Designing an antibody against FliT

The binder, an antibody Fv, covers a helical surface on the flagellar protein FliT from a Verrucomicrobiota bacterium, where hydrophobic side chains lie among charged and polar ones. All structures and binding effects here are computed, and none is measured.

Target: MSAKQNLLNAYESWEQLTQREGAAITRSDWVGVSECQKNKQELQRQIINLTDAARAESVEAGVETKRFDTDLRQIVNRLIALENSNSELISERRQTAELQRAELDQTSRNLRRMQKSYVQPATAVWQSYS

Starting design: VH: EVKLQESGGGLVQPGGSLKLSCATSGFNFNNYLMYWVRQTPEKRLEWVAYIILMINLIYYPDTVKGRFTISRDNAKNTLYLQMSRLKSEDTAMYYCARNRGLGRIDYWGQGTTVTVSS VL: DIVLTQSPSSLSASLGDTITITCHASQNIKDYLSWYQQKPGNIPKLLIYKASTLQTGVPSRFSGSGSGTGFTLTISSLQPEDIATYYCQQNYYPEDTFGGGTKLEIK

Backbone model:
């Protein structure tokens, strides 16, 4: 299979993982979120290597560099939009959790203070700004 | 709040070099497409470099390719533009900008001026 | 290479008018076109993206339309604060090209 086809397959996998991650965020499945992010880190390394190989393959075959880059731009536009959508979902979930925490703190004890060591929903490269 | 702040501009002779910096805060730096865009004295806007941070994919227009290098320091949330072999037509206000995808450049810095003259 | 041609290059209009600015792409860019406003002495500000989607905080008297190669920015009920230069930009091809700008003045 060509380097370009392998690259396209990797981006498709990334898109599917990002969609699964979004669903996991919505249902507060933080283990599932972490698994998606871990898998996306491996895909990121593969995509970087595959991009170099696919660009070299296109040059060798006489395909214009601009056409290759145009195809990539379309995929990347979609992926960035999906990543930003997940960042917004995480921010909404964090805001909701803070409101629930404030309610519990007013009616009960500071037991949630001990839970502040809980790692924010994955601090991986593609996560929300926290 | 989202902040972008450029620095490093100045007066330089033709053939000279400058390195611009863009300090960012208030957002997840790696989720964006980050730009250097310049505005000429004639008020034309020209893209001069961008980086797709998630996959470290970098693009330049032919007018600066080979002379300009975009780079980043993730630990500092800082974007850089190394400019070499500067020409008079590179004289402009240089902006750092962020793109949320789908052509949505929603935050611009205040810019830093580069003047290339003898 | 993708060229964006804006028309007109300058425009003079009265308060309360409805005006249109056009942007023509030399190749099909689908709906990947953005509009920016730059008031005198200020940085550019995003108005519209994806041809017709209004950026948060932008007054509803601004609207965008078009797809493919022909795009329009419409400003209704022209206000004094609309004095600016308006730029289109394509984001379909990697060359992220800007149009040459349209300077709007209020007479």

Numbering is sequential along each chain. At the start, heavy CDR-H2 covers target Y11, W14, I47, L72, V76 and I80, while light CDR-L3 runs along target K66 to N77. Each step is compared with the baseline, the best design so far.

1. Q: What happens to affinity with heavy M54D/L57E and light P94S? A: Predicted affinity falls sharply. Heavy M54 lies against target W14, I80 and E83, heavy L57 against L72, and light P94 against D69 and T70. The variant has no reliable placement, but aspartate plausibly suits the largely hydrophobic site at 54 poorly.

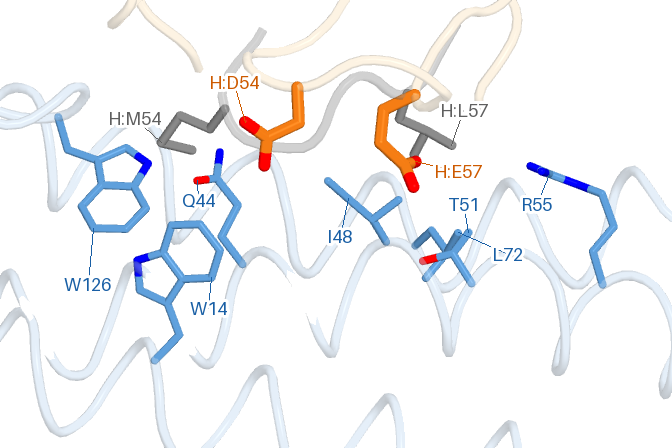
Heavy M54D/L57E laid onto the earlier pose near target W14, Q44, R55 and L72, with old side chains gray, new ones orange and target residues blue. Here and below, any dashes link polar atoms that lie close in one sampled model; the discussion ignores those that don't recur across predictions.

2. Q: Does heavy Y32A/M54D with light Y92F retain less affinity than the baseline? A: Yes, it is predicted to retain less. Heavy D54 only grazes target Q44, giving up methionine's packing, the likeliest cost. Heavy A32 loses a faint touch on target N84, while light F92 keeps tyrosine's contacts with target Q74.

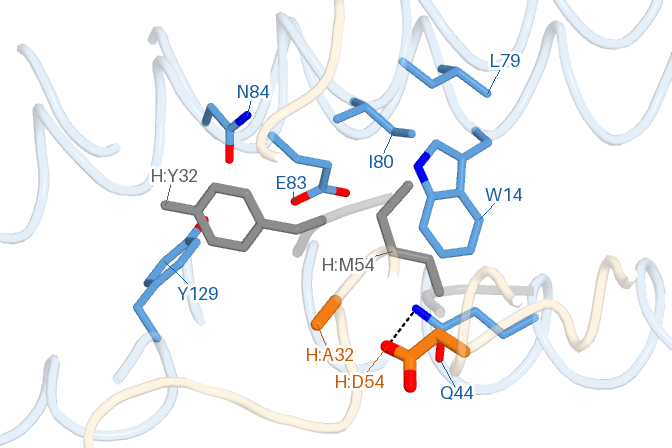
Heavy M54D/Y32A near target W14, Q44, I80 and N84.

3. Q: Would heavy Y50F/L57V with light Y93M be a stronger or weaker candidate? A: Far weaker, the prediction suggests. Phenylalanine lacks the hydroxyl that bonds heavy Y50 to target R73. The other edits alter side chains touching target L72 and T70, and without a dependable pose the cause stays open.

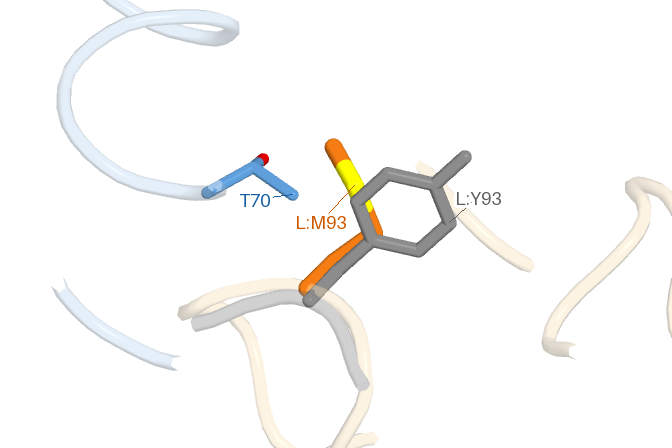
Light Y93M near target T70.

4. Q: How does affinity respond to heavy L33D/M54W and light P94Y? A: Computed affinity drops steeply. Heavy L33 rests on target I80, where a charge seems ill suited, and the new rings at heavy 54 and light 94 may crowd the interface. No trustworthy pose emerges to check either idea.

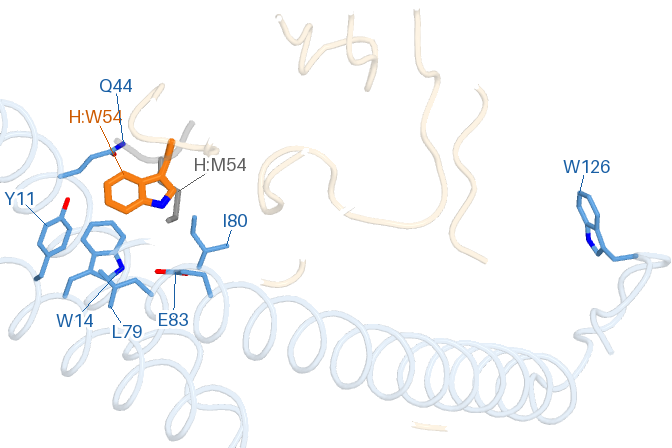
Heavy M54W near target Y11, W14 and I80.

5. Q: Does light N91S/P94S retain less affinity? A: No, it is predicted to hold more, and becomes the baseline. Light S91 keeps the backbone hydrogen bond to target N77, and light S94 touches D69 but no longer T70. Light Y93 gains a backbone bond to target R73, and heavy L102 meets N77. The serines may let the loop settle closer.

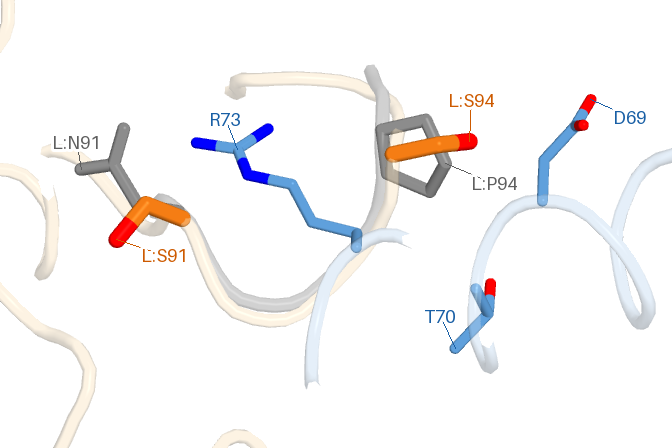
Light P94S/N91S near target D69, T70 and R73.

6. Q: Is heavy L33Y with light Y93K stronger or weaker? A: Much weaker, by prediction. Tyrosine may be too bulky where heavy L33 meets target I80, and lysine brings positive charge where light Y93 contacts target T70 and R73. The placement is too uncertain to tell which matters.

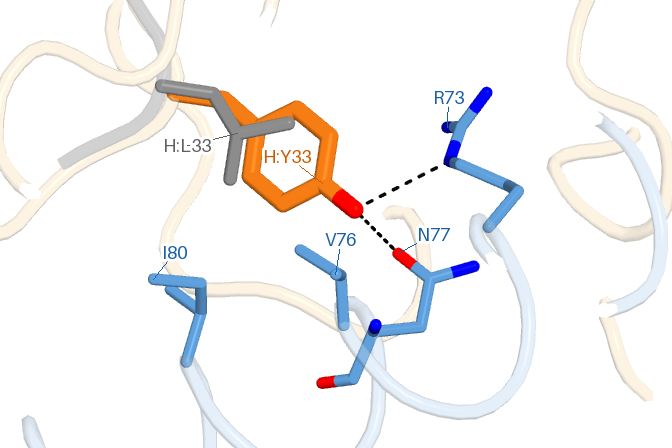
Heavy L33Y near target R73, V76 and I80.

7. Q: What do heavy Y32A/M54L do to affinity? A: Predicted affinity holds steady, so the baseline stays. Heavy A32 gives up tyrosine's contact with target N84. Heavy L54 loses target I80 but keeps W14 and E83 and bonds to Q44 through the backbone, so leucine seems a fair substitute for methionine.

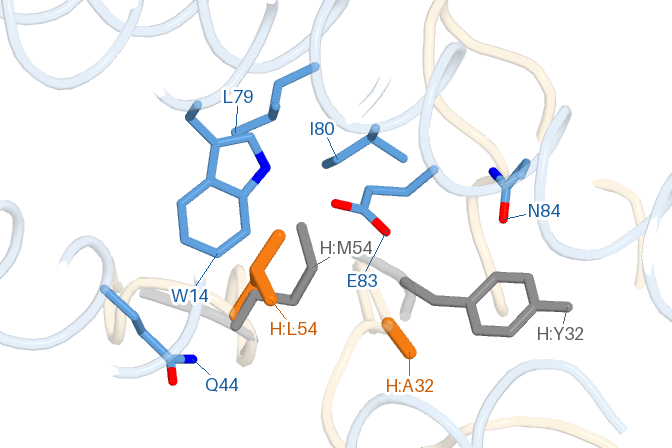
Heavy M54L/Y32A near target W14, Q44, I80 and N84.

8. Q: Does heavy M54L/L57E with light Y32W retain less affinity? A: No, modelled affinity is higher, and all three edits carry forward. Where leucine makes only glancing contact, heavy E57 forms a salt bridge with target R55 and leans on L72, despite the like charge of nearby D52. Heavy L54 covers target W14 and I80, and light W32 keeps tyrosine's contact with N77. The bridge may outweigh heavy Y59's lost hydrogen bond to target D69, though no edit is isolated.

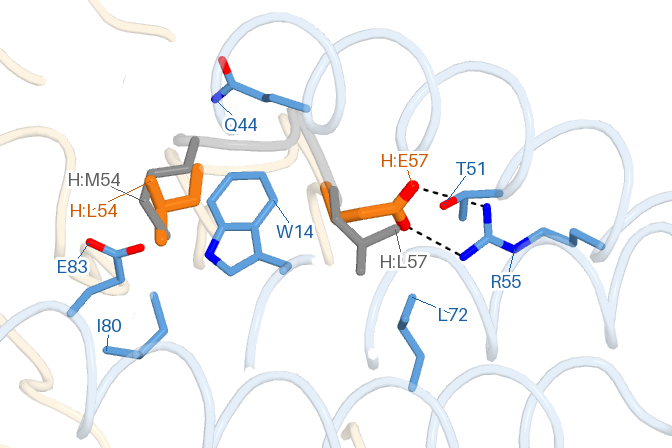
Heavy M54L/L57E near target W14, R55, L72 and I80.

9. Q: Would light Y92Q/S94D make a stronger or weaker candidate? A: A far weaker one is predicted. Light Y92 loses the ring that lies against target Q74, and light D94 puts an acid where serine touches target D69. Repulsion is plausible, but the pose is unresolved.

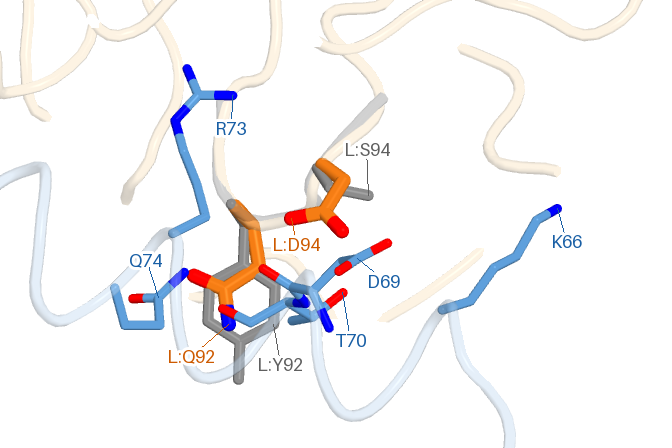
Light Y92Q/S94D laid onto the earlier pose near target D69 and Q74.

10. Q: What happens with heavy G101A and light S91N/E95F? A: Expected affinity plunges. The edits add a methyl group close to target N77, I80 and A81, restore asparagine at light 91, and remove light E95's salt bridge to target K66. With no credible pose, their effects cannot be separated.

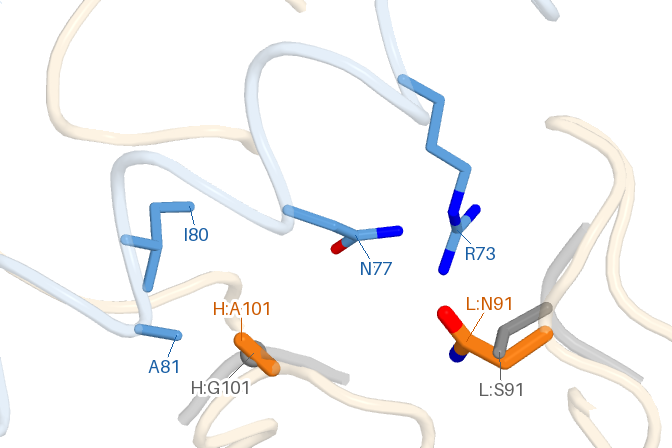
Heavy G101A and light S91N near target N77, I80 and A81.

11. Q: Does heavy Y59S with light W32T retain less affinity? A: Yes, less is predicted. Heavy S59 loses tyrosine's contact with target D69, and light T32 merely brushes target N77. New contacts elsewhere apparently fail to replace the surface these rings cover.

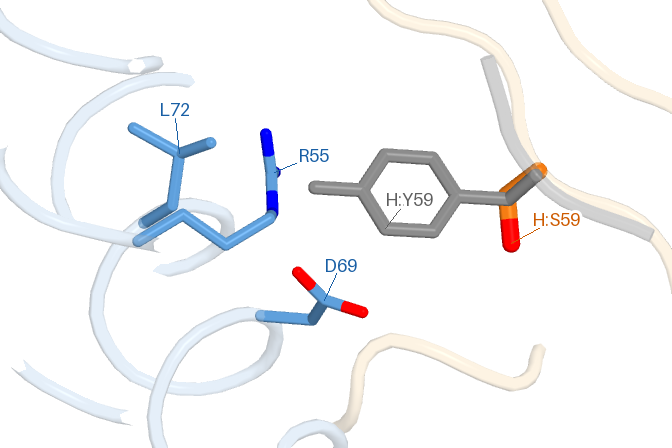
Heavy Y59S near target R55, D69 and L72.

12. Q: Is heavy Y59H with light S94I stronger or weaker? A: Weaker, in the model. Heavy H59 lets go of target D69, while light I94 keeps that contact and adds a backbone bond to R73. Despite some new packing, other losses may count too: heavy N31, L54 and I55 lose their links to target S87, Q44 and I47, respectively.

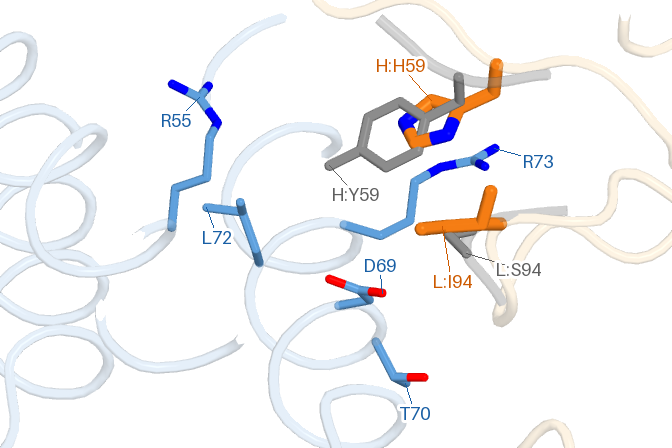
Light S94I and heavy Y59H near target D69 and R73.

13. Q: How does affinity change with heavy Y32A and light E95Y? A: It is predicted to stay level, and neither edit is kept. Heavy A32 leaves target N84, and light Y95 trades the K66 salt bridge for a faint touch on R73. Heavy I55 slips off target Y11 and I47, but new backbone bonding between heavy L102 and target N77 may compensate.

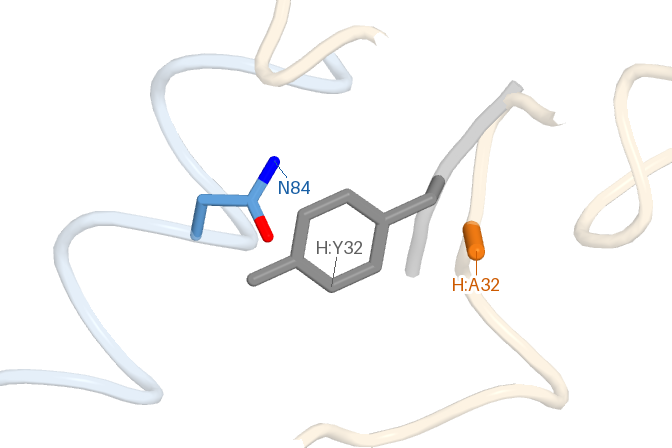
Heavy Y32A near target N84.

14. Q: Does heavy Y59D with light E95I retain less affinity? A: Yes, far less is predicted, and the placement is unreliable. Heavy D59 replaces the ring against target D69 with a like charge. That seems the likelier problem, since light E95's bridge to target K66 is also absent in step 13.

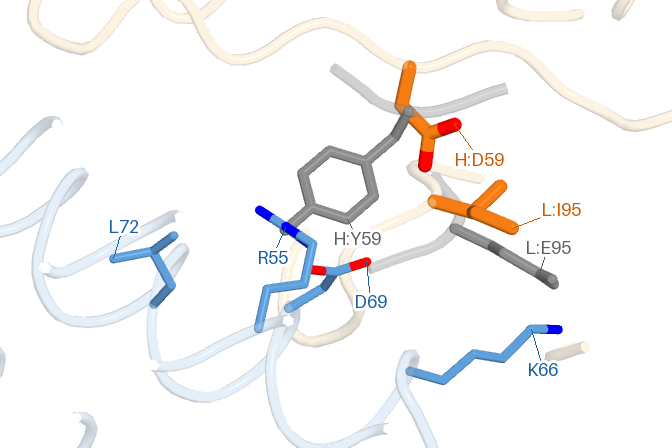
Heavy Y59D and light E95I near target K66 and D69.

15. Q: Would heavy Y32F/Y59F/G103R be stronger or weaker? A: Much weaker, as computed. The tyrosines touching target N84 and D69 lose their hydroxyls, and a long, charged arginine replaces a glycine near target N77. Crowding is possible, but no firm pose shows it.

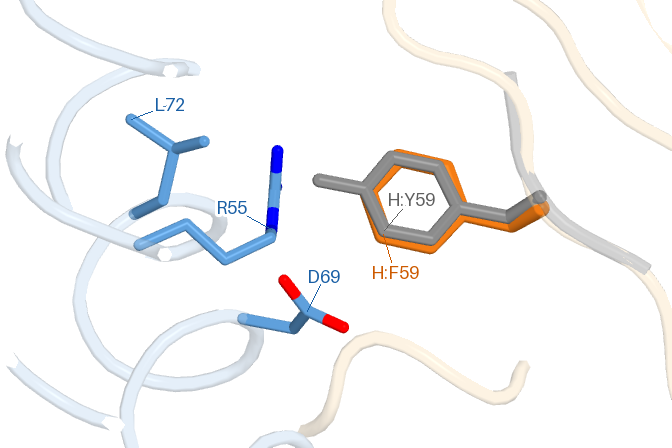
Heavy Y59F laid onto the earlier pose near target R55, D69 and L72.

16. Q: What happens to affinity with heavy R100L and light Y93N? A: Predicted affinity is about unchanged, so the baseline stands. Heavy L100 loses the salt bridge to target E88 and the backbone bond to N84. Light N93 keeps tyrosine's contacts with target T70 and R73, and light Y92 gains T70. That bridge may contribute little.

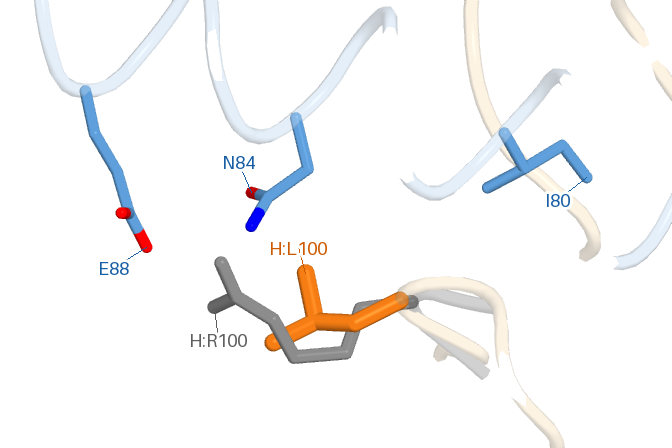
Heavy R100L near target I80, N84 and E88.

17. Q: Does heavy Y32A/Y35F retain less affinity? A: No, it is predicted to hold more, and both edits are kept. Heavy A32 leaves target N84, and heavy F35 loses tyrosine's hydrogen bond to R73. Heavy L102 gains a backbone-to-backbone bond with target N77, but a similar gain brings no improvement in step 13, so the contacts do not fully explain this.

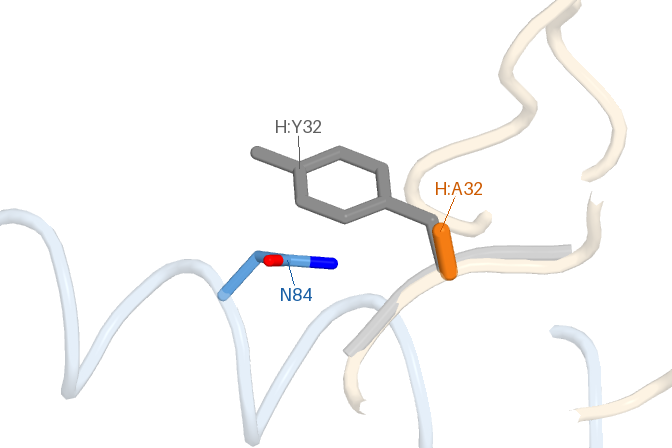
Heavy Y32A near target N84.

The best design carries heavy Y32A/Y35F/M54L/L57E and light Y32W/N91S/P94S. It is predicted to bind far better than the start, with a confidently modelled interface.

Final design: VH: EVKLQESGGGLVQPGGSLKLSCATSGFNFNNALMFWVRQTPEKRLEWVAYIILLINEIYYPDTVKGRFTISRDNAKNTLYLQMSRLKSEDTAMYYCARNRGLGRIDYWGQGTTVTVSS VL: DIVLTQSPSSLSASLGDTITITCHASQNIKDWLSWYQQKPGNIPKLLIYKASTLQTGVPSRFSGSGSGTGFTLTISSLQPEDIATYYCQQSYYSEDTFGGGTKLEIK

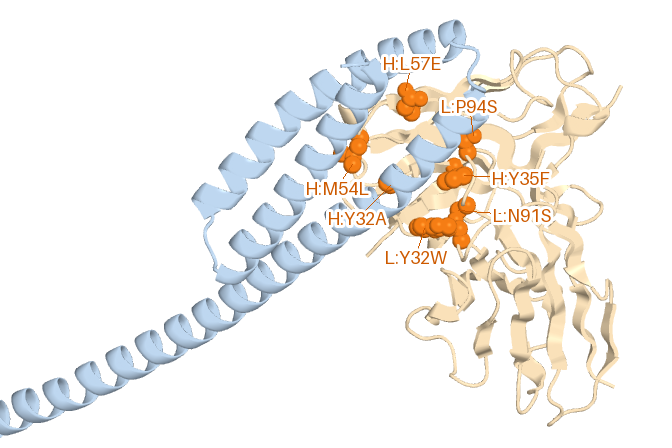
The final complex, with the target pale blue, the binder pale orange and side chains that differ from the start as orange spheres.

What does this target want? Allowing that edits always come in groups, the predictions favor aliphatic side chains at heavy 33, 52, 54 and 55, covering target Y11, W14, I47, V76 and I80. They favor glutamate at heavy 57 for target R55, tyrosine at heavy 59 for D69, and heavy Y50 and light D96 for R73. Along target D69 to N77, they favor aromatic rings at light 32 and 92, serines at light 91 and 94, and backbone hydrogen bonds from light CDR-L3 and heavy L102. Heavy 32 and 35 do well as alanine and phenylalanine, and the salt bridges from heavy R100 and light E95 look negotiable.

The predictions argue against aspartate or large rings at heavy 33 and 54, acids facing target D69, and replacing heavy Y59 or the glycines at heavy 101 and 103.